# Shaping a nanobody against a DUF1801 protein

A glutamine on one of the target's helices sits at the centre of this binding site, with small alanines and basic residues farther along the helix and acid-rich loops nearby. The target is a DUF1801 domain-containing protein from Bacillaceae, and the binder is a nanobody. All structures and outcomes here are computed, so experiments could tell a different story.

Target sequence: MRLEAESPEEYVDKLPADWRRDQLLAVREKLLAHKAVKEEMEHGMLMYRIGMTRLFHVSVQKAYVSVYAGCIAKVDPEKKLLQDFSVGKSCIRIGRSIQLDETGLPQFIAAAVAKARRGEDVGC

Starting nanobody: QVQLQESGGGLVQAGGSLRLSCVASGRTSGEYVDVWFRQAPGKERKFVAAILDGIISYAESVKGRFTISRDNAKNTVHLQMNSLKPEDTAVYYCHSLDIDESRYYWGKGTQVTVSS

Predicted structure:
């Protein structure tokens, strides 16, 4: 769901108050736990970067929360950290019932941040 | 070259405890995600627990019963398994992801068998 919002706070405020908002906020918390990460709006989504390197885009969809993570294989080559998710080349789909702390997603995020802090490109 | 060796598996009665260890050798300076997976007969390998620095995750099926920890001085990752159930019967694999090189390593596995 792409929303007209000029700030991350406005985007979150405009979200429907359902499980997708809750999951988006949970992902946001994991991302913002890293002090080097900056949050902005880009292309109607929440965007997360370190310096000039874009790492993630996050948005609510009809059936899931989307996390666009660049080239996932550069961080998790066998997608073993992301085993519990529906995963494409660059998109992680977060469903209703998943608890993020019960998966490898926190470690995937931290690994991506670590690569970006060292100046490594995680995009395709 | 990184090599991983698991130990501590065995046969135990339901309700018992085991402590698995995974010793890593050949690590370079850098950051690693250390993970335990398990594979029951005829099933796929399933995520059990992961640790990167202070960031720890546990699969729902083991949360509250298993504890992952890391001893950096000994390059060893532990999995303390309490309140074991027959459903925990599996080969347990140590897995390490080298963040810098985007390379992964697997141990050969250690068998855990929980009898009722």
């Amino acid at each position: 769901m792409r929303l007209e919002a000029e700030s991350p706070e406005e985007y979150v405020d405009k979200l429907p108050a359902d499980w997708r908002r809750d999951q988006l906020l949970a992902v946001r918390e994991k991302l913002l736990a890293h002090k080097a990460v900056k949050e902005e709006m880009e292309h109607g989504m929440l965007m997360y970067r370190i310096g000039m390197t874009r790492l993630f885009h996050v948005s609510v969809q009809k059936a899931y929360v989307s996390v666009y993570a660049g080239c996932i294989a550069k961080v998790d080559p066998e997608k073993k950290l992301l085993q519990d998710f529906s995963v494409g080349k660059s998109c992680i789909r977060i469903g209703r019932s998943i608890q993020l702390d019960e998966t490898g997603l926190p470690q995937f995020i931290a690994a991506a941040v670590a690569k970006a802090r060292r100046g490594e490109d995680v995009g395709c | 070259q990184v090599q991983l060796q698991e130990s501590g598996g065995g046969l135990v009665q339901a309700g018992g405890s085991l402590r698995l260890s995974c010793v890593a050798s050949g690590r370079t300076s850098g950051e690693y995600v250390d993970v335990w997976f398990r594979q029951a007969p005829g099933k796929e390998r399933k995520f059990v627990a992961a640790i990167l620095d202070g960031i720890i995750s546990y699969a729902e099926s083991v949360k509250g019963r298993f504890t992952i920890s890391r001893d950096n001085a000994k390059n060893t990752v532990h999995l303390q398994m309490n309140s074991l159930k027959p459903e925990d019967t599996a080969v347990y694999y140590c897995h390490s992801l080298d963040i810098d090189e985007s390379r992964y390593y697997w141990g050969k596995g250690t068998q855990v068998t929980v009898s009722s």

Residues are numbered sequentially along each chain, without an antibody numbering scheme. At the start, the nanobody's CDR2 loop gathers around that glutamine, Gln107. CDR3 reaches the target's Lys115, Arg118 and Glu78, while the framework meets its Lys80, Gln83 and Glu102. Every substitution is made in the nanobody, and each variant is built from and compared with the incumbent, the best design so far.

## Variant 1

Q: What happens when Leu97 in CDR3 changes to Asp?

A: The variant is predicted to bind far worse. Leu97 only grazes the target's Val75, Pro77 and Leu81, and with Asp the complex has no reliable modelled arrangement. Those neighbours are all nonpolar, so a carboxylate would probably lose its water without gaining a partner. The starting design remains the incumbent.

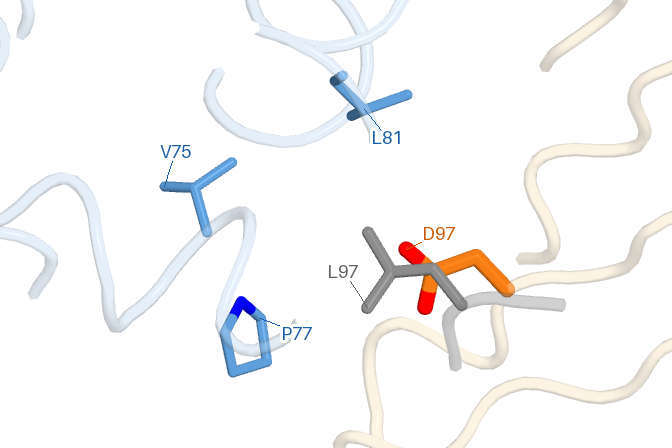
Leu97 to Asp near the target's Val75, Pro77 and Leu81, with the old side chain gray, the new one orange and target residues blue. Dashes in these pictures mark polar contacts in a single prediction; the discussion ignores those that don't recur across predictions.

## Variant 2

Q: How do Ala50 to Glu and Ser57 to Ile, both in CDR2, fare together?

A: Predicted binding is greatly reduced, and both are discarded. Ala50 rests against the target's Gln107, while Ser57 hydrogen bonds to Gln107 and to the target backbone at Asp101 and Thr103. The variant's placement is uncertain. Glu may crowd the glutamine, and Ile has no hydroxyl to offer, but this pair cannot separate the effects.

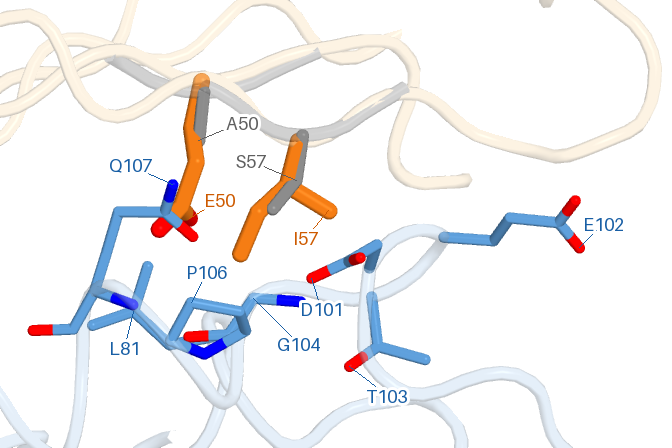
Ala50 to Glu and Ser57 to Ile, laid onto the earlier pose near the target's Asp101, Thr103 and Gln107.

## Variant 3

Q: What does Ser57 to Gly do on its own?

A: It is expected to hurt badly, and Ser stays. No trustworthy pose emerges. Gly adds no bulk, so crowding is an unlikely cause. More plausibly, the interface needs the serine's hydrogen bonding with the target's Asp101, Thr103 and Gln107, although Gly may also loosen the nanobody's backbone.

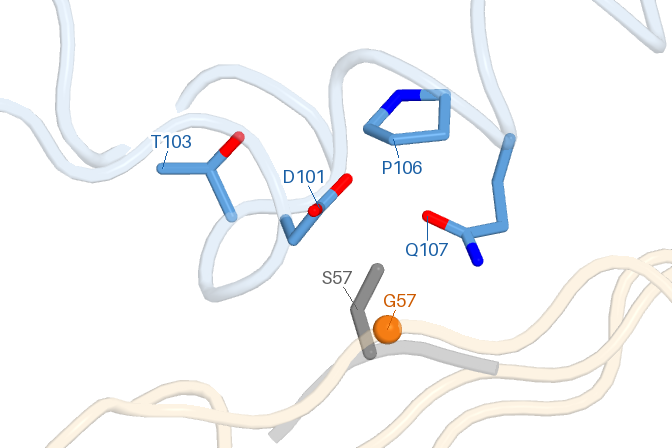
Ser57 to Gly beside the target's Asp101, Thr103, Pro106 and Gln107.

## Variant 4

Q: What follows from Glu31 to Val in CDR1 with Ile55 to Glu in CDR2?

A: This variant ranks far worse and is set aside. Glu31 forms a salt bridge with the target's Arg118. Ile55 lies against the target's Pro106 and makes a backbone hydrogen bond to Gln107. Val cannot pair with a charge, and Glu is a poor match for a proline ring, so either could be responsible. The new contacts cannot be modelled with confidence.

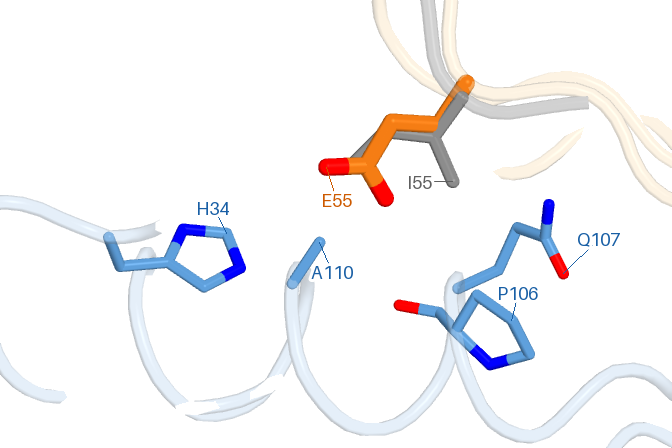
Ile55 to Glu, laid onto the earlier pose near the target's His34, Pro106, Gln107 and Ala110.

## Variant 5

Q: What is the effect of Ala50 to Ile combined with Ile56 to Pro in CDR2?

A: The pair is expected to hurt greatly, leaving the incumbent in place. Ala50 touches the target's Gln107, whereas Ile56 merely brushes Asp101 and Gln107. The variant finds no convincing position. A branched side chain may not fit at position 50, and Pro could distort the backbone right next to the nanobody's Ser57.

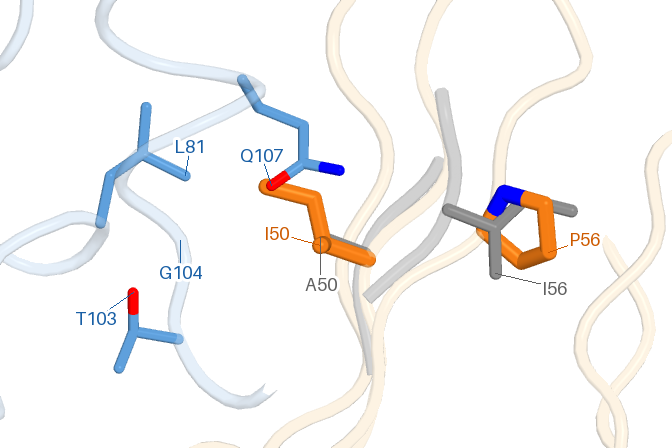
Ala50 to Ile and Ile56 to Pro, laid onto the earlier pose near the target's Leu81, Thr103, Gly104 and Gln107.

## Variant 6

Q: How does the design respond to Glu31 to Asp and Val33 to Leu in CDR1?

A: Predicted binding falls sharply, and neither substitution is kept. Asp retains the charge that pairs Glu31 with the target's Arg118 but has a shorter reach. Leu is larger than Val33, which sits against the target's Gln107. Either mismatch in size might matter, though the modelled complex is too uncertain to show which.

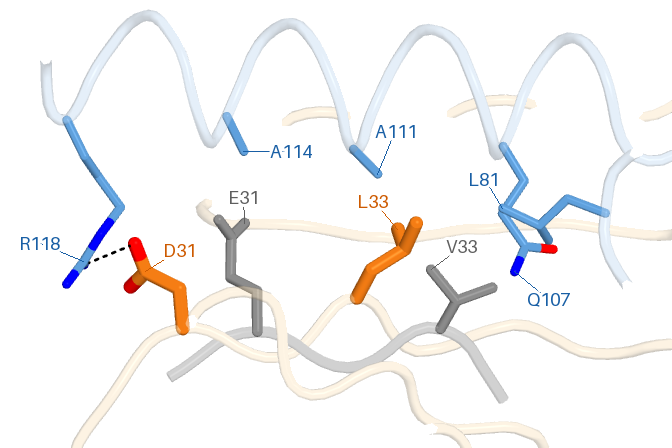
Glu31 to Asp and Val33 to Leu near the target's Leu81, Gln107, Ala114 and Arg118.

## Variant 7

Q: What about Val33 to Arg alone?

A: It ranks far worse, so Val stays. A compact nonpolar contact with the target's Gln107 gives way to a long, charged side chain, and no dependable pose results. Both replacements tried here are bigger than Val, which suggests limited room, though only Arg is tested alone.

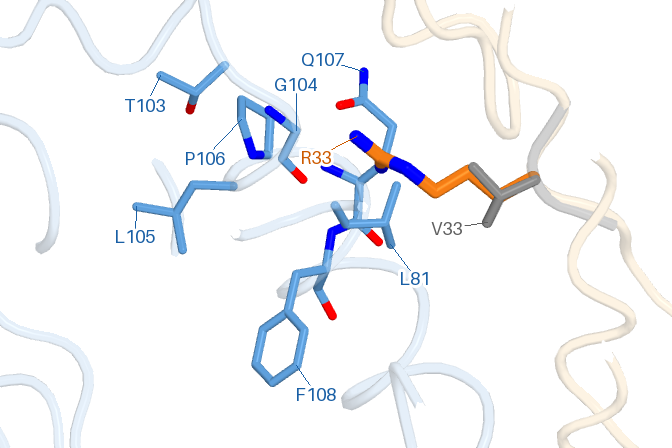
Val33 to Arg, laid onto the earlier pose near the target's Leu81, Gly104, Gln107 and Phe108.

## Variant 8

Q: What does Ile99 to Tyr in CDR3 do?

A: The variant is predicted to bind much worse and is dropped. Ile99 nestles against the target's Ala111 and Lys115, with a backbone hydrogen bond to the lysine. With Tyr, the binding arrangement is unresolved. The ring is probably too large to let CDR3 lie so close to the helix.

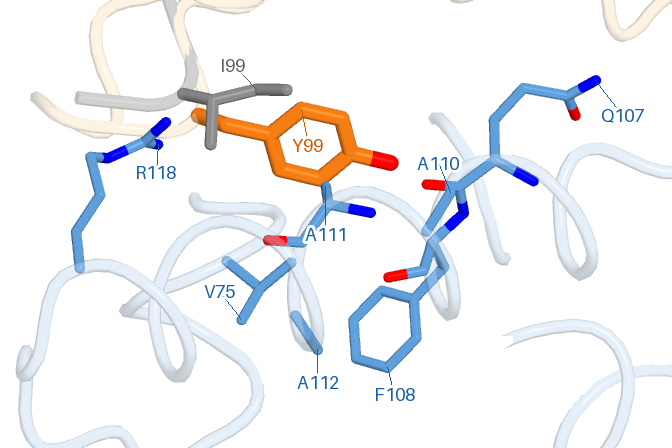
Ile99 to Tyr, laid onto the earlier pose near the target's Val75, Phe108, Ala111 and Arg118.

## Variant 9

Q: How does Asp100 to Glu in CDR3 turn out?

A: Predicted binding is greatly improved, and this variant becomes the incumbent. Asp100 forms a salt bridge with the target's Arg118 but also lies near the like-charged Glu120. The longer Glu100 rests against Arg118, with neither the salt bridge nor the close approach to Glu120.

Elsewhere, the nanobody's Tyr58 gains a backbone-to-backbone hydrogen bond with the target's Asp101. Ile99 loses its packing against the target's Lys115, and the nanobody's Trp106 loses a hydrogen bond to the target's Glu78. Relief of charge repulsion may contribute, but these mixed changes do not fully explain so large a gain.

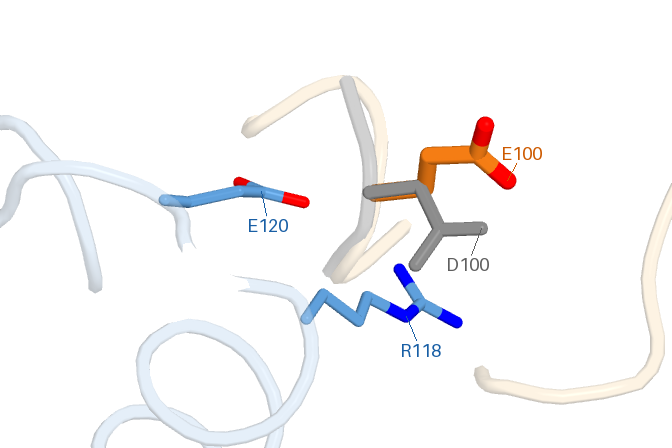
Asp100 to Glu beside the target's Arg118 and Glu120.

## Variant 10

Q: What comes of Ile99 to Lys in the new incumbent?

A: The substitution is expected to hurt severely and is not carried forward. Ile99 still touches the target's Ala111 and hydrogen bonds through its backbone to Lys115, but the Lys variant cannot be placed reliably. Its positive charge near the target's Lys115 and Arg118 may be unfavorable. Like Tyr, it also reaches farther than Ile.

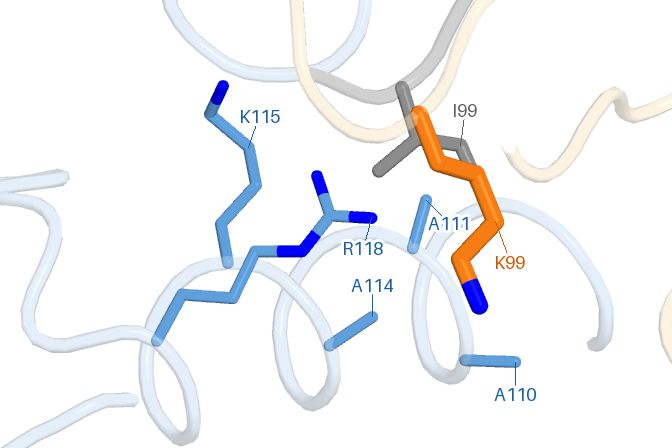
Ile99 to Lys, laid onto the earlier pose near the target's Ala111, Ala114, Lys115 and Arg118.

## Variant 11

Q: What results from Leu52 to Phe in CDR2 together with Ile99 to Val in CDR3?

A: The variant ranks better, and both substitutions join Glu100 in the incumbent. Leu52 touches the target's Ala110, whereas Phe52 spreads across Gln107, Ala110 and Ala111. Small alanines leave a helix surface that a flat ring can plausibly cover. Val99 preserves the contact with Ala111 and the backbone hydrogen bond to Lys115.

The nanobody's Trp106 also regains its hydrogen bond to the target's Glu78, while Ile55 loses packing against Gln107. Neither substitution is tested alone, so the credit belongs to the pair.

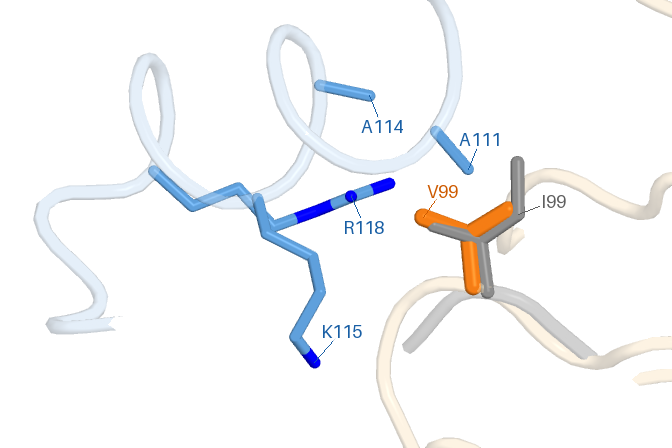
Ile99 to Val beside the target's Ala111, Ala114, Lys115 and Arg118.

## Variant 12

Q: What does Ala50 to Glu do by itself?

A: Predicted binding is much reduced, so Ala stays. Its methyl group sits against the target's Gln107, and Glu leaves the pose in doubt even with Ser57 intact. Together with the earlier variant carrying Ile here, this suggests a tight space that suits a very small side chain.

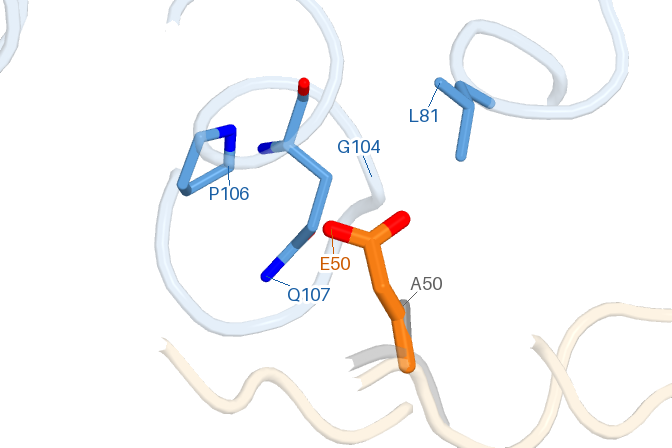
Ala50 to Glu, laid onto the earlier pose near the target's Leu81, Gly104, Pro106 and Gln107.

## Variant 13

Q: How do Ser57 to Asn and Tyr58 to Leu in CDR2 perform?

A: Together they rank far worse, and the incumbent stands. No credible complex emerges. Asn is polar, but its larger amide may not reproduce the serine's hydrogen bonds with the target's Asp101, Thr103 and Gln107. Tyr58 bonds to Asp101 through its backbone, which Leu could also do in principle, so that contact alone does not explain the loss.

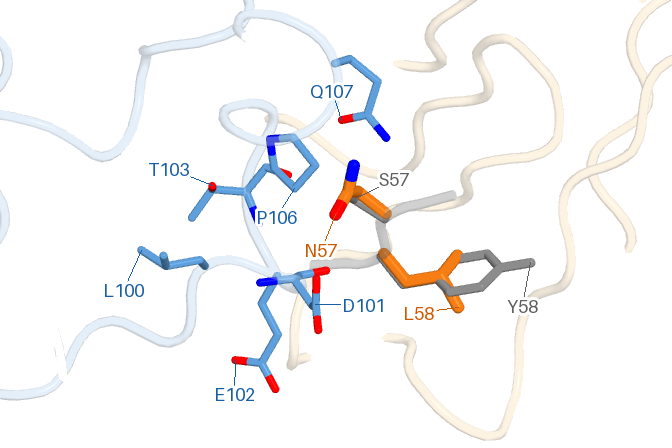
Ser57 to Asn and Tyr58 to Leu, laid onto the earlier pose near the target's Asp101, Glu102, Thr103 and Gln107.

## Variant 14

Q: What is the outcome of Ile51 to Trp with Ser57 to Leu in CDR2?

A: This pair is predicted to bind far worse and is rejected. Ile51 has only a glancing contact with the target's Gln107, so the bulky Trp might act by disturbing the nanobody's own fold. Leu57 lacks the hydroxyl for hydrogen bonding with the target's Asp101, Thr103 and Gln107. With no firm pose, the two effects remain entangled.

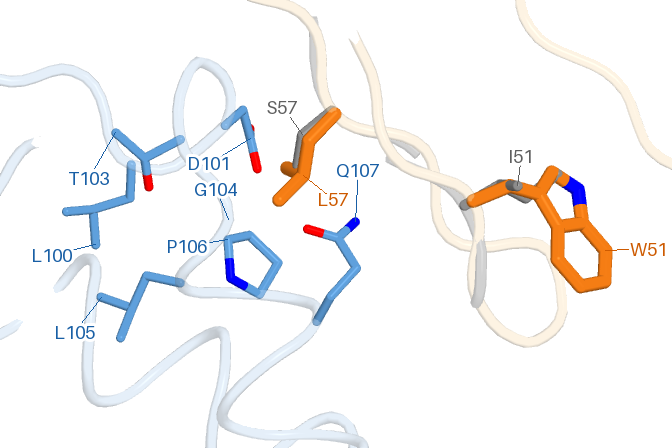
Ile51 to Trp and Ser57 to Leu, laid onto the earlier pose near the target's Asp101, Thr103, Pro106 and Gln107.

## Variant 15

Q: What happens with Tyr104 to Val in CDR3?

A: It is expected to help, and the variant takes over as incumbent. Tyr104 lies against the target's Pro77 and Glu78, while Val104 keeps only the Glu78 contact. The contacts do not account for the gain. A smaller side chain may simply settle more easily beside this target loop.

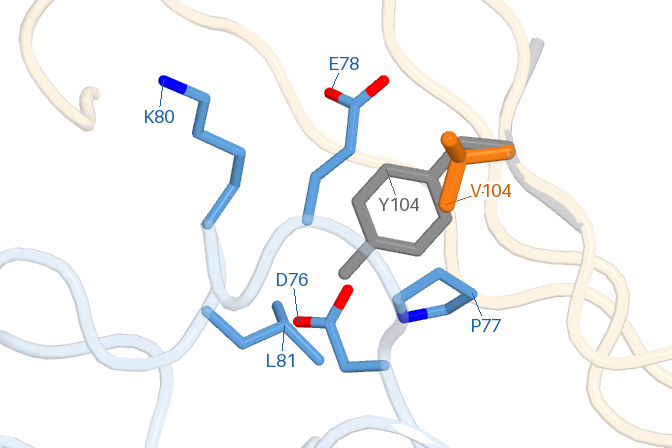
Tyr104 to Val beside the target's Asp76, Pro77, Glu78 and Lys80.

## Variant 16

Q: What does Ser102 to Thr in CDR3 do?

A: Predicted binding is essentially unchanged, and the incumbent keeps Ser. Ser102 hydrogen bonds to the target's Lys115 and to the backbone of Lys74. Thr keeps the Lys115 bond and trades the other for packing against Lys74, Pro77 and Lys115, while the nanobody's Val104 gains contact with Pro77. The added packing may roughly offset the lost hydrogen bond.

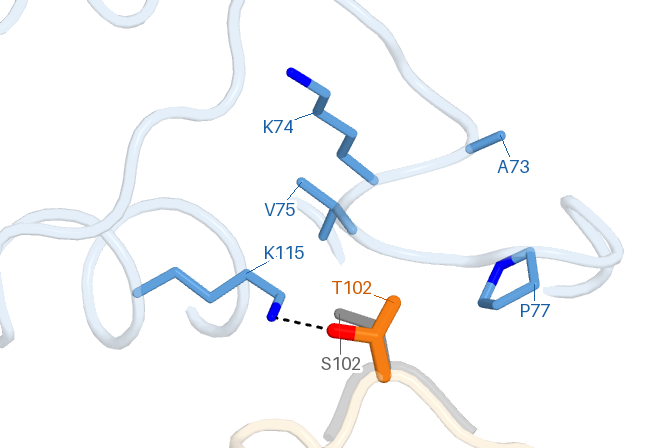
Ser102 to Thr beside the target's Lys74, Val75, Pro77 and Lys115.

## What the target wants from a binder

The best design is Variant 15, carrying Leu52 to Phe, Ile99 to Val, Asp100 to Glu and Tyr104 to Val. It is predicted to bind far better than the start, and its interface is modelled with confidence.

Final nanobody: QVQLQESGGGLVQAGGSLRLSCVASGRTSGEYVDVWFRQAPGKERKFVAAIFDGIISYAESVKGRFTISRDNAKNTVHLQMNSLKPEDTAVYYCHSLDVEESRVYWGKGTQVTVSS

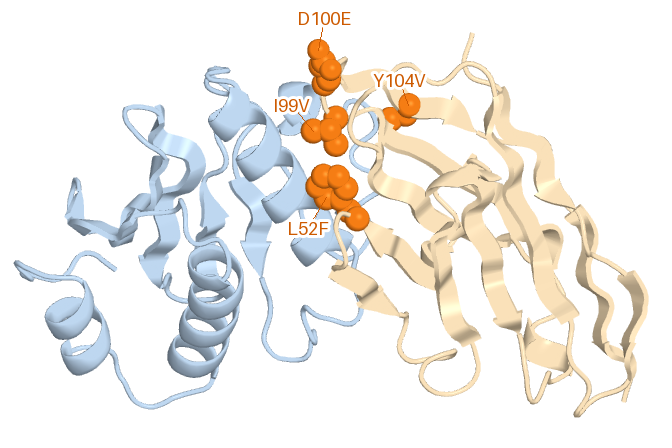
The final complex, with the target pale blue, the nanobody pale orange and the side chains that differ from the start as orange spheres.

Around the target's Gln107, the predictions favor compact nanobody side chains: Val33, Ala50 and Ser57, whose hydroxyl also reaches the neighbouring target backbone. Along the target's Ala110 and Ala111, they favor Phe52 paired with a small aliphatic residue, Val99.

At the target's basic end of the helix, the favored design uses Glu31 for a salt bridge to Arg118, Glu rather than Asp at position 100, and a small hydroxyl residue at 102 for Lys115. Beside the target's Glu78, Val is preferred to Tyr at nanobody position 104. The framework's Phe37, Arg45, Phe47, Glu60, Lys63 and Trp106 also contact the target but remain untested.

The predictions argue against long, charged side chains at nanobody positions 33, 50 and 99, a large ring at 99, an acid in place of Leu97, and giving up Ser57.